# Mutations in a nanobody directed at protein Q9FT69

The target is the protein with UniProt accession Q9FT69.

Target sequence: LSTWVAHKDCLVLAATGSGKSLCFQIPALLTGKVVVVISPLISLMHDQCLKLSRHKVSACFLGSGQLDNCIEEKAMQGMYQIIYVCPETVVRLIKPLQKLAKTHGIALFAIDEAHCVSKWGHDFRPHYRKLSVLRENFCASNLEFLEYDVPIMALTATATVNVQEDILESLHLSKET

Starting nanobody sequence: QLQLVETGGGLVKPGGSLRLSCVVSGFTFSHYAMAWVRQAPGKELEWVSGISPSGGRIYYKDSVKGRFTISTDNAKNTLYLQMSSLKPEDTAVYYCARYSRDWIKTMFDYWGQGTQVTVSS

Predicted structure:
């Protein structure tokens, strides 16, 4: 958690069930800013939103599988503290998310299941390769209202050294110890 | 007096079939999206399937696609889950749940009491 307080990117390697999602949920609660989480599966996003709802944290997901057409508009108005999106949807939403960052603040982007970026892992998903646009579109050099780059937190439970290096390279993340 | 009542659970052998029903009252059924959510012993709640108010959009958890079918009968105010090719890992209490309109306070605002499904040799 100290890495996002220092406004830096990080890669989180944590076993399933070890509380990995708290790494991005706590920043949302502490800052009052929005956390945007990229997730690969509708069912994972549903389950995470359900857990957060039971703990009275406002959350939603956007993209394929969303049954309510109005949630995207409300999300971009800052009505949810944690927003889950699938990879292809976040690329479409870059401009609205820049506006959200200006009006309400985005504490970080969390890329869950980050191993999906690697062709050498067993769960490759091509849209994950496009997520480097988050660095490009949410850096302080490109958005004058930002004092610091919006941190990117990549999270995975299962990554070999080769997959870890592929994650860092493909997402344009700075290496952190 | 809003109620969601599930029926149709039971004991079934692997490969078998069951049809779950959820009869609703106290709200305009055709105005709300609905879901089936399950909980296996000692496990977290797990979303299984959802259906839009019109029935035009339907989504499933990947592990149940092709085996489970969600549907509605608006004349009877009933949500269904047809389960086939059942596996031991489908053993759980199955709840019907109503999506809230905006998810700001809660994702599901009303739940049934659940019906037990046990898949065992």
């Amino acid at each position: 958690l100290s890495t996002w307080v220092a406004h830096k990117d990080c890669l989180v390697l944590a076993a399933t069930g070890s509380g990995k999602s708290l790494c991005f949920q706590i920043p949302a609660l502490l800052t009052g800013k929005v956390v945007v989480v990229i997730s690969p599966l509708i069912s994972l996003m549903h389950d995470q939103c359900l857990k957060l709802s039971r703990h009275k944290v406002s959350a939603c997901f956007l993209g394929s599988g969303q049954l309510d057409n109005c949630i995207e508009e409300k999300a971009m108005q800052g009505m949810y503290q944690i927003i889950y999106v699938c990879p292809e949807t976040v690329v479409r939403l870059i401009k609205p998310l820049q506006k959200l960052a200006k009006t309400h603040g985005i504490a970080l982007f969390a890329i869950d299941e980050a191993h999906c970026v690697s062709k050498w892992g067993h769960d490759f998903r091509p849209h994950y390769r496009k997520l480097s646009v988050l660095r490009e579109n949410f850096c302080a050099s490109n958005l004058e209202f930002l004092e610091y780059d919006v941190p990117i937190m990549a999270l995975t439970a299962t990554a070999t050294v080769n997959v870890q290096e592929d994650i860092l390279e493909s997402l344009h993340l700075s290496k952190e110890t | 007096q809003l109620q969601l009542v599930e029926t149709g659970g039971g004991l079934v052998k692997p490969g078998g079939s069951l049809r779950l029903s959820c009869v609703v009252s106290g709200f305009t059924f055709s105005h709300y999206a609905m879901a089936w959510v399950r909980q296996a012993p000692g496990k977290e709640l797990e979303w299984v399937s959802g259906i839009s108010p019109s029935g035009g959009r339907i989504y499933y958890k990947d592990s149940v696609k092709g085996r489970f079918t969600i549907s509605t009968d608006n004349a009877k105010n009933t949500l269904y889950l047809q389960m086939s090719s059942l596996k031991p890992e489908d053993t759980a209490v199955y709840y019907c749940a109503r999506y809230s309109r905006d998810w700001i306070k809660t994702m599901f605002d009303y739940w049934g009491q659940g019906t037990q499904v046990t898949v065992s040799s």

All structures and mutational effects here are inferred from computational predictions, not measured.

## 1. Positions 104 and 105

Mutating isoleucine 104 to threonine and lysine 105 to glutamate is predicted to leave the binder slightly less able to bind than the starting design, which remains the current lead.

In the binder's CDR3 loop, Thr104 lies against target Met79 and Tyr80 as isoleucine does, while either residue at 105 only grazes target Ser53. Binder Asp102 loses its salt bridge to target Lys74 and its backbone hydrogen bond to Tyr80, although other contacts form. Neither mutation can be blamed separately.

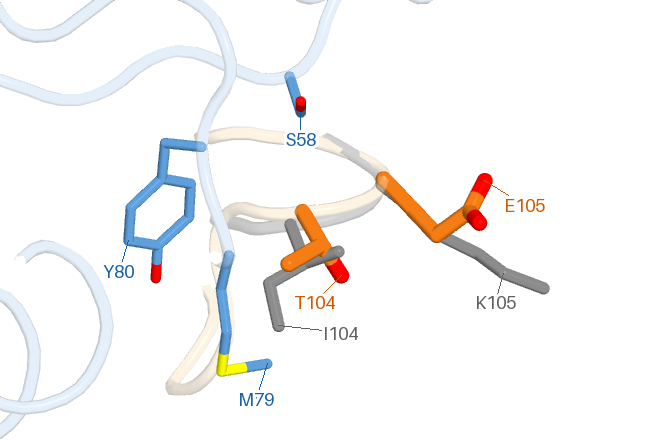
Isoleucine 104 to threonine and lysine 105 to glutamate, with old side chains gray, new ones orange, and target Ser58, Met79 and Tyr80 blue. Dashes in these pictures mark polar contacts in a single prediction; some don't hold up in repeat predictions, and the text doesn't count them.

## 2. Position 104

Carrying isoleucine 104 to tyrosine, the nanobody is expected to bind about as well as the current lead, which stays in place.

The ring keeps contact with target Met79 but trades Tyr80 for Ser58. Binder Trp103 picks up target Tyr80, while binder Asp102 again loses its contacts. There appears to be room for an aromatic residue here, without net benefit.

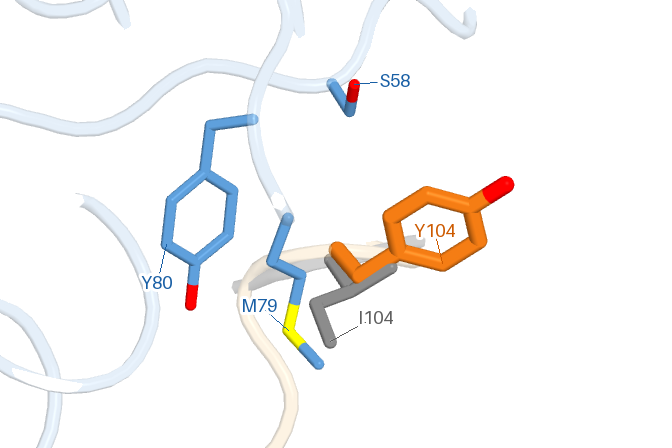
Isoleucine 104 to tyrosine, beside target Ser58, Met79 and Tyr80.

## 3. Positions 52 and 103

Together, serine 52 to valine and tryptophan 103 to asparagine are expected to weaken the complex greatly, and both are discarded.

In the current lead, Ser52 merely brushes target Leu67, whereas Trp103 spreads across target Cys49, Cys60, Phe61, Gln66 and Ile71. The variant cannot be placed reliably on the target. A small amide probably cannot cover this largely nonpolar patch as an indole does, though the valine may also contribute.

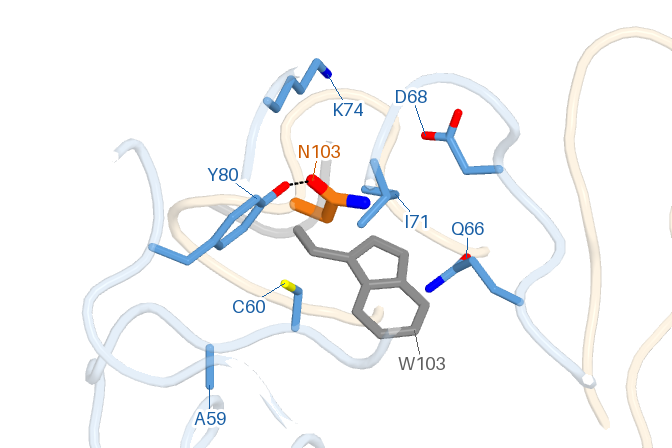
Tryptophan 103 to asparagine, with target residues including Cys60, Gln66, Ile71 and Tyr80.

## 4. Positions 57 and 107

The variant with arginine 57 to phenylalanine and methionine 107 to threonine is predicted to be far less able to bind, so the current lead stands.

Binder Arg57 hydrogen-bonds to target Asn69 and the backbone of Gln66 and Leu67, which a phenyl ring cannot do. Binder Met107 rests against target His46, Cys49 and Leu50, a span probably too long for threonine. Either loss could matter, and the new binding geometry is too uncertain to interpret.

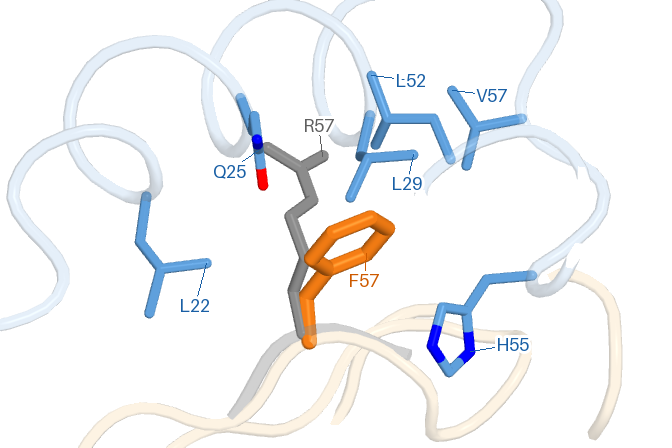
Arginine 57 to phenylalanine, with the old binder overlaid on the new pose near target Leu22, Gln25, Leu29, Leu52, His55 and Val57.

## 5. Positions 33 and 104

With alanine 33 to proline and isoleucine 104 to threonine, the nanobody is a stronger predicted binder and becomes the current lead.

Pro33, in CDR1, retains alanine's contact with target Leu67, and Thr104 keeps target Met79 and Tyr80. As binder Asp102 disengages, the binder's Tyr59 meets target Ile42, its Trp103 reaches target Tyr80, and its Arg101 forms a backbone hydrogen bond with target Lys74. Design 1 shows the same rearrangement, so these contacts alone do not explain the gain.

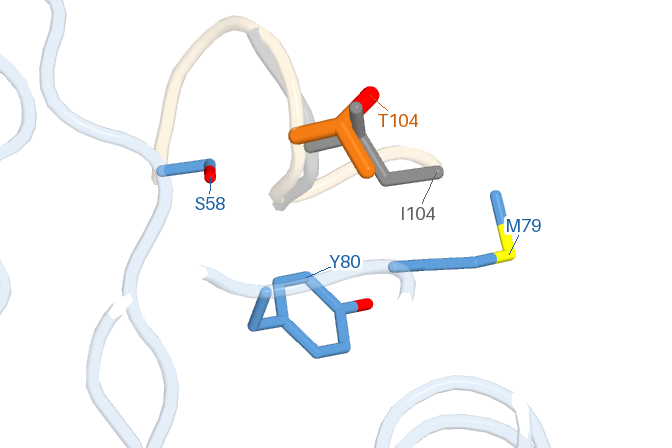
Isoleucine 104 to threonine, near target Ser58, Met79 and Tyr80.

## 6. Positions 33, 101 and 105

Proline 33 to alanine, arginine 101 to lysine and lysine 105 to arginine are expected to leave the complex about as stable as before. None is carried forward.

Ala33 still meets target Leu67, and both CDR3 mutations conserve positive charge. Binder residue 101 loses its backbone hydrogen bond to target Lys74, while binder Glu44 gains contact with target Lys51. Proline seems dispensable, at least in this combination.

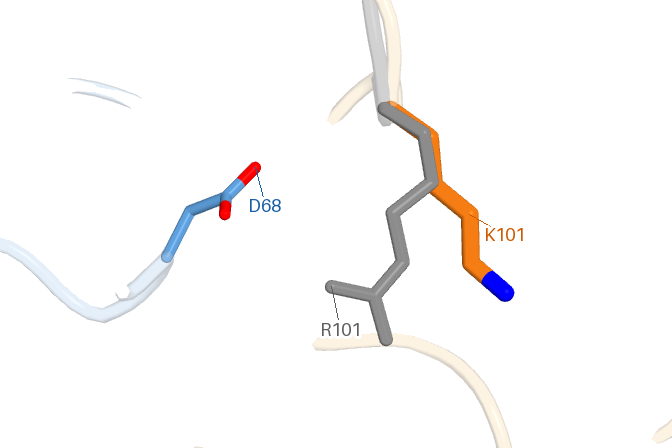
Arginine 101 to lysine, near target Asp68.

## 7. Positions 33, 101 and 105

Combining proline 33 to histidine, arginine 101 to lysine and lysine 105 to arginine is predicted to leave the binder less able to bind. The current lead is retained.

This design differs from design 6 only at position 33, which implicates histidine. Its ring extends beyond target Leu67 to Asp68, and binder Tyr59 loses target Ile42, although Lys101 keeps the backbone bond to target Lys74. The larger side chain may crowd the target loop.

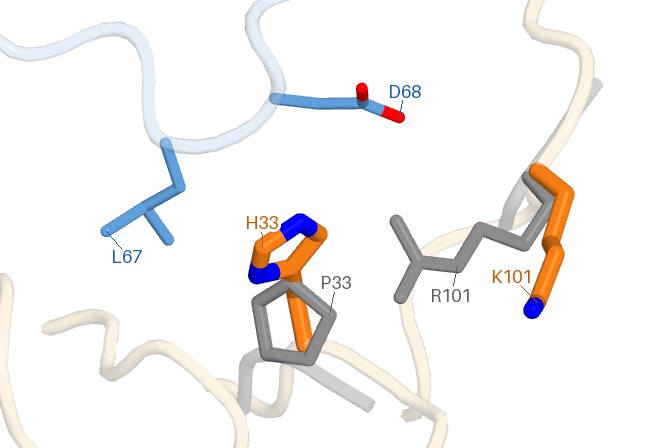
Proline 33 to histidine and arginine 101 to lysine, with target Leu67 and Asp68.

## 8. Positions 101, 103 and 105

Carrying arginine 101 to asparagine, tryptophan 103 to aspartate and lysine 105 to glutamine, the nanobody is a weaker predicted binder than the current lead and is set aside.

Trp103 covers target Cys60, Phe61, Ile71 and Tyr80, whereas Asp103 finds no lasting partner. Asn101 preserves the backbone bond to target Lys74, and Gln105 adds hydrogen bonds to target Ser53 and Lys56. These polar gains apparently cannot replace the buried aromatic surface.

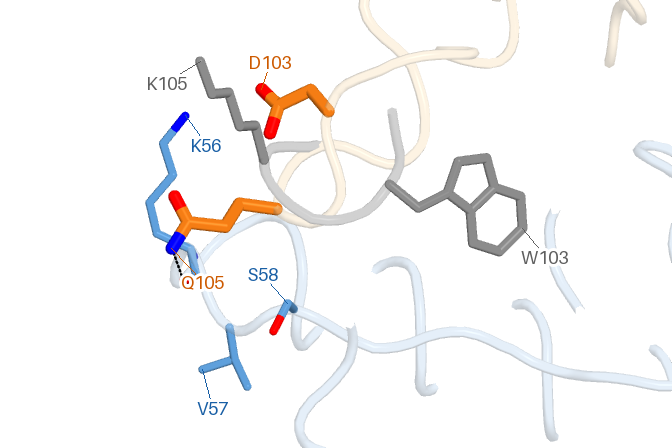
Tryptophan 103 to aspartate and lysine 105 to glutamine, with the old binder overlaid on the new pose beside target Lys56, Val57 and Ser58.

## 9. Positions 31, 33 and 50

Histidine 31 to serine, proline 33 to asparagine and glycine 50 to serine are expected to strengthen the complex. All three enter the current lead.

Binder residue 31 has no persistent contact before or after. Asn33 stays against target Leu67, Ser50 lightly touches target His46 as well as Leu67, and binder Phe108 gains packing against His46. However, the binder loses hydrogen bonds from Trp47 to target His46 and from Arg101 to target Lys74. This mixed exchange does not clearly explain the improvement.

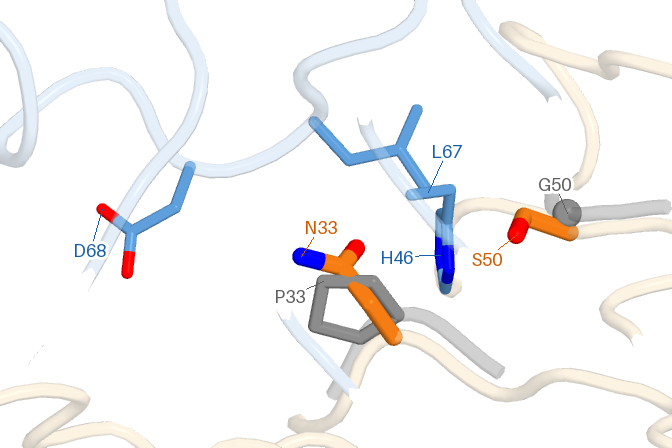
Proline 33 to asparagine and glycine 50 to serine, with target His46, Leu67 and Asp68.

## 10. Positions 33, 101 and 105

The variant with asparagine 33 to glutamine, arginine 101 to lysine and lysine 105 to arginine is modelled as less able to bind and is not kept.

One methylene longer, Gln33 hydrogen-bonds to the backbone of target Leu67 and reaches Asp68, while binder Phe108 loses target His46. The two basic residues make little contact. As in design 7, reaching Asp68 accompanies a decline, suggesting that excess length at 33 outweighs an added bond.

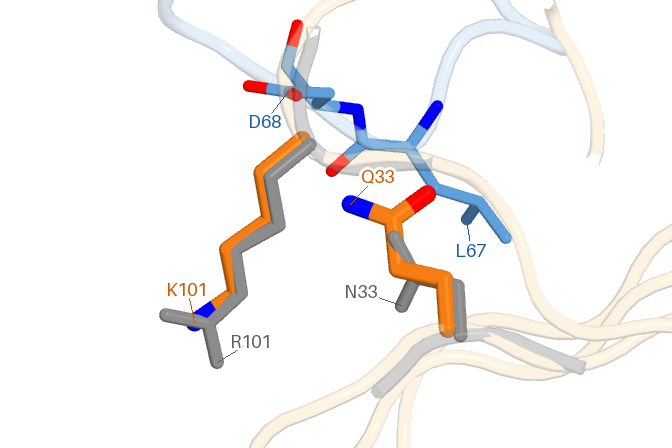
Asparagine 33 to glutamine and arginine 101 to lysine, beside target Leu67 and Asp68.

## 11. Positions 52, 99, 104 and 107

With serine 52 to tryptophan, tyrosine 99 to glutamine, threonine 104 to methionine and methionine 107 to phenylalanine, the nanobody is predicted to bind far more weakly than the current lead, which stands.

No dependable arrangement of the complex emerges. In the current lead, Tyr99 packs against and hydrogen-bonds to target His46, while Met107 fits among target His46, Cys49, Leu50 and Phe61. Replacing both may disrupt recognition of this helix, but added bulk at 52 or 104 could also contribute.

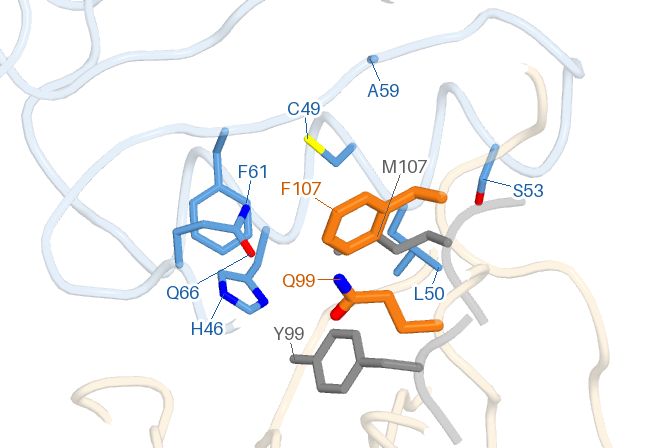
Methionine 107 to phenylalanine and tyrosine 99 to glutamine, with target residues including His46, Cys49, Leu50 and Phe61.

## 12. Positions 54, 61, 65 and 101

Serine 54 to lysine, lysine 61 to arginine, lysine 65 to glutamine and arginine 101 to lysine are expected to strengthen the complex slightly. This design becomes the current lead.

Where framework Lys61 only skims target Ser43, Arg61 packs against it and forms a salt bridge with target Asp47. Lys101 restores the backbone bond to target Lys74, and binder residues 54 and 65 remain unengaged. Arginine's longer reach plausibly helps, although its effect is not isolated.

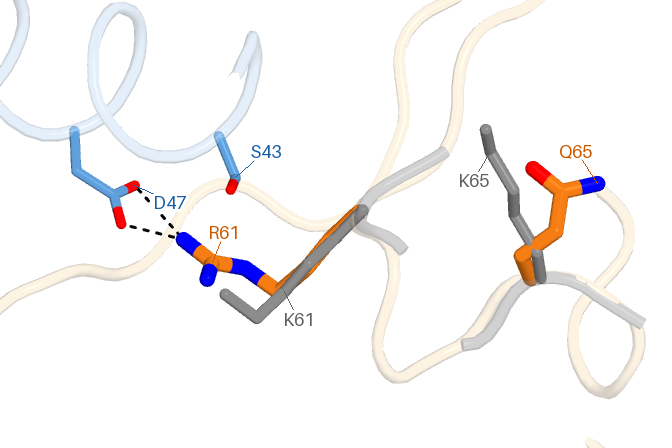
Lysine 61 to arginine and lysine 65 to glutamine, with target Ser43 and Asp47.

## 13. Positions 104 and 107

Mutating threonine 104 to tyrosine and methionine 107 to histidine is predicted to leave the binder less able to bind, and neither mutation is adopted.

Tyr104 again trades target Tyr80 for Ser58. His107 keeps target Cys49 and the backbone bond to Ser53 but loses His46 and Leu50. New contacts, including a salt bridge from binder Glu44 to target Arg54, do not compensate. Since design 2 tolerates Tyr104, losing the flexible, nonpolar methionine is the likelier cause.

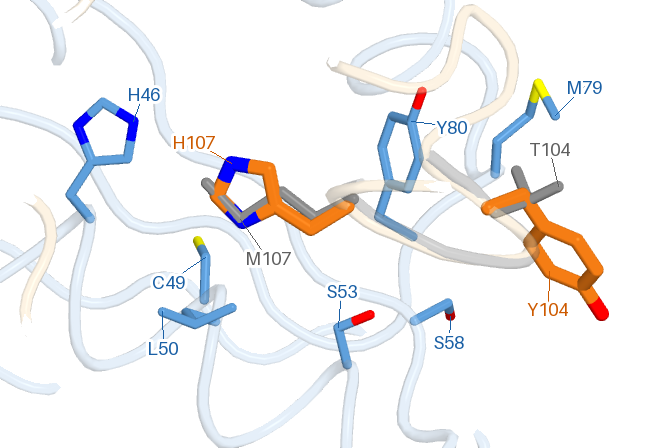
Methionine 107 to histidine and threonine 104 to tyrosine, with target residues including His46, Cys49, Leu50, Ser58 and Met79.

## 14. Positions 31 and 54

Carrying serine 31 to lysine and lysine 54 to serine, the nanobody has about the same predicted affinity as the current lead, which is retained.

Neither position engages the target consistently in either design, and net charge is conserved, which probably explains the indifference.

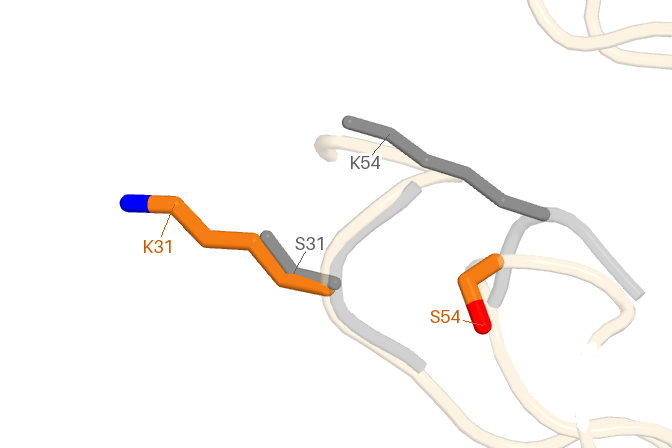
Serine 31 to lysine and lysine 54 to serine, with no target residue near enough to draw.

## What the target favors

Design 12 is the best overall. It is predicted to bind far better than the starting nanobody, with moderate confidence in its modelled interface. It differs from the start by Ser31, Asn33, Ser50, Lys54, Arg61, Gln65, Lys101 and Thr104.

Final sequence: QLQLVETGGGLVKPGGSLRLSCVVSGFTFSSYNMAWVRQAPGKELEWVSSISPKGGRIYYRDSVQGRFTISTDNAKNTLYLQMSSLKPEDTAVYYCARYSKDWTKTMFDYWGQGTQVTVSS

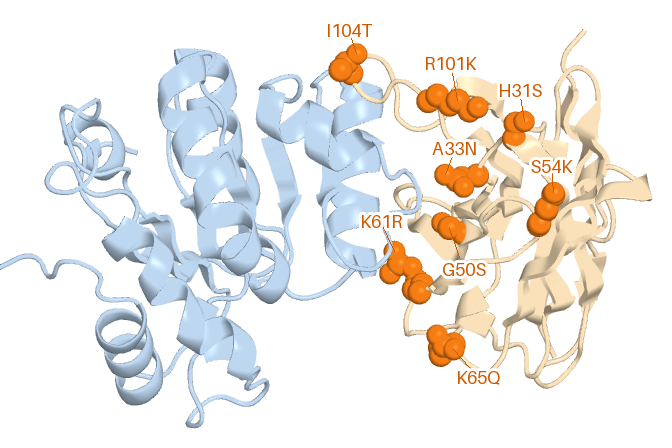
The final complex, with the target pale blue, the binder pale orange and side chains that differ from the start as orange spheres.

The predictions favor a binder with a large aromatic at 103 over target Cys60, Phe61, Ile71 and Tyr80, and a flexible nonpolar chain at 107 against target His46, Cys49 and Leu50. Every design replacing Trp103 or Met107 fares worse, though always alongside other mutations.

Around this core, binder Leu45, Trp47, Tyr99, Phe108 and Trp111 supply hydrophobic and aromatic surfaces to the helical stretch from target Ile42 to Arg54, where binder Thr106 hydrogen-bonds to target Ser53. Binder Arg57 and Tyr59 hold the loop around target Leu67, the arginine donating hydrogen bonds to its backbone.

The favored combinations also have a compact residue at 33, threonine at 104 beside target Met79 and Tyr80, and arginine at 61 facing target Asp47. Binder positions 31 and 54 appear permissive. The predictions argue against histidine or glutamine at 33, small polar residues at 103, and short or ring-bearing replacements at 107, even when new polar contacts appear in exchange.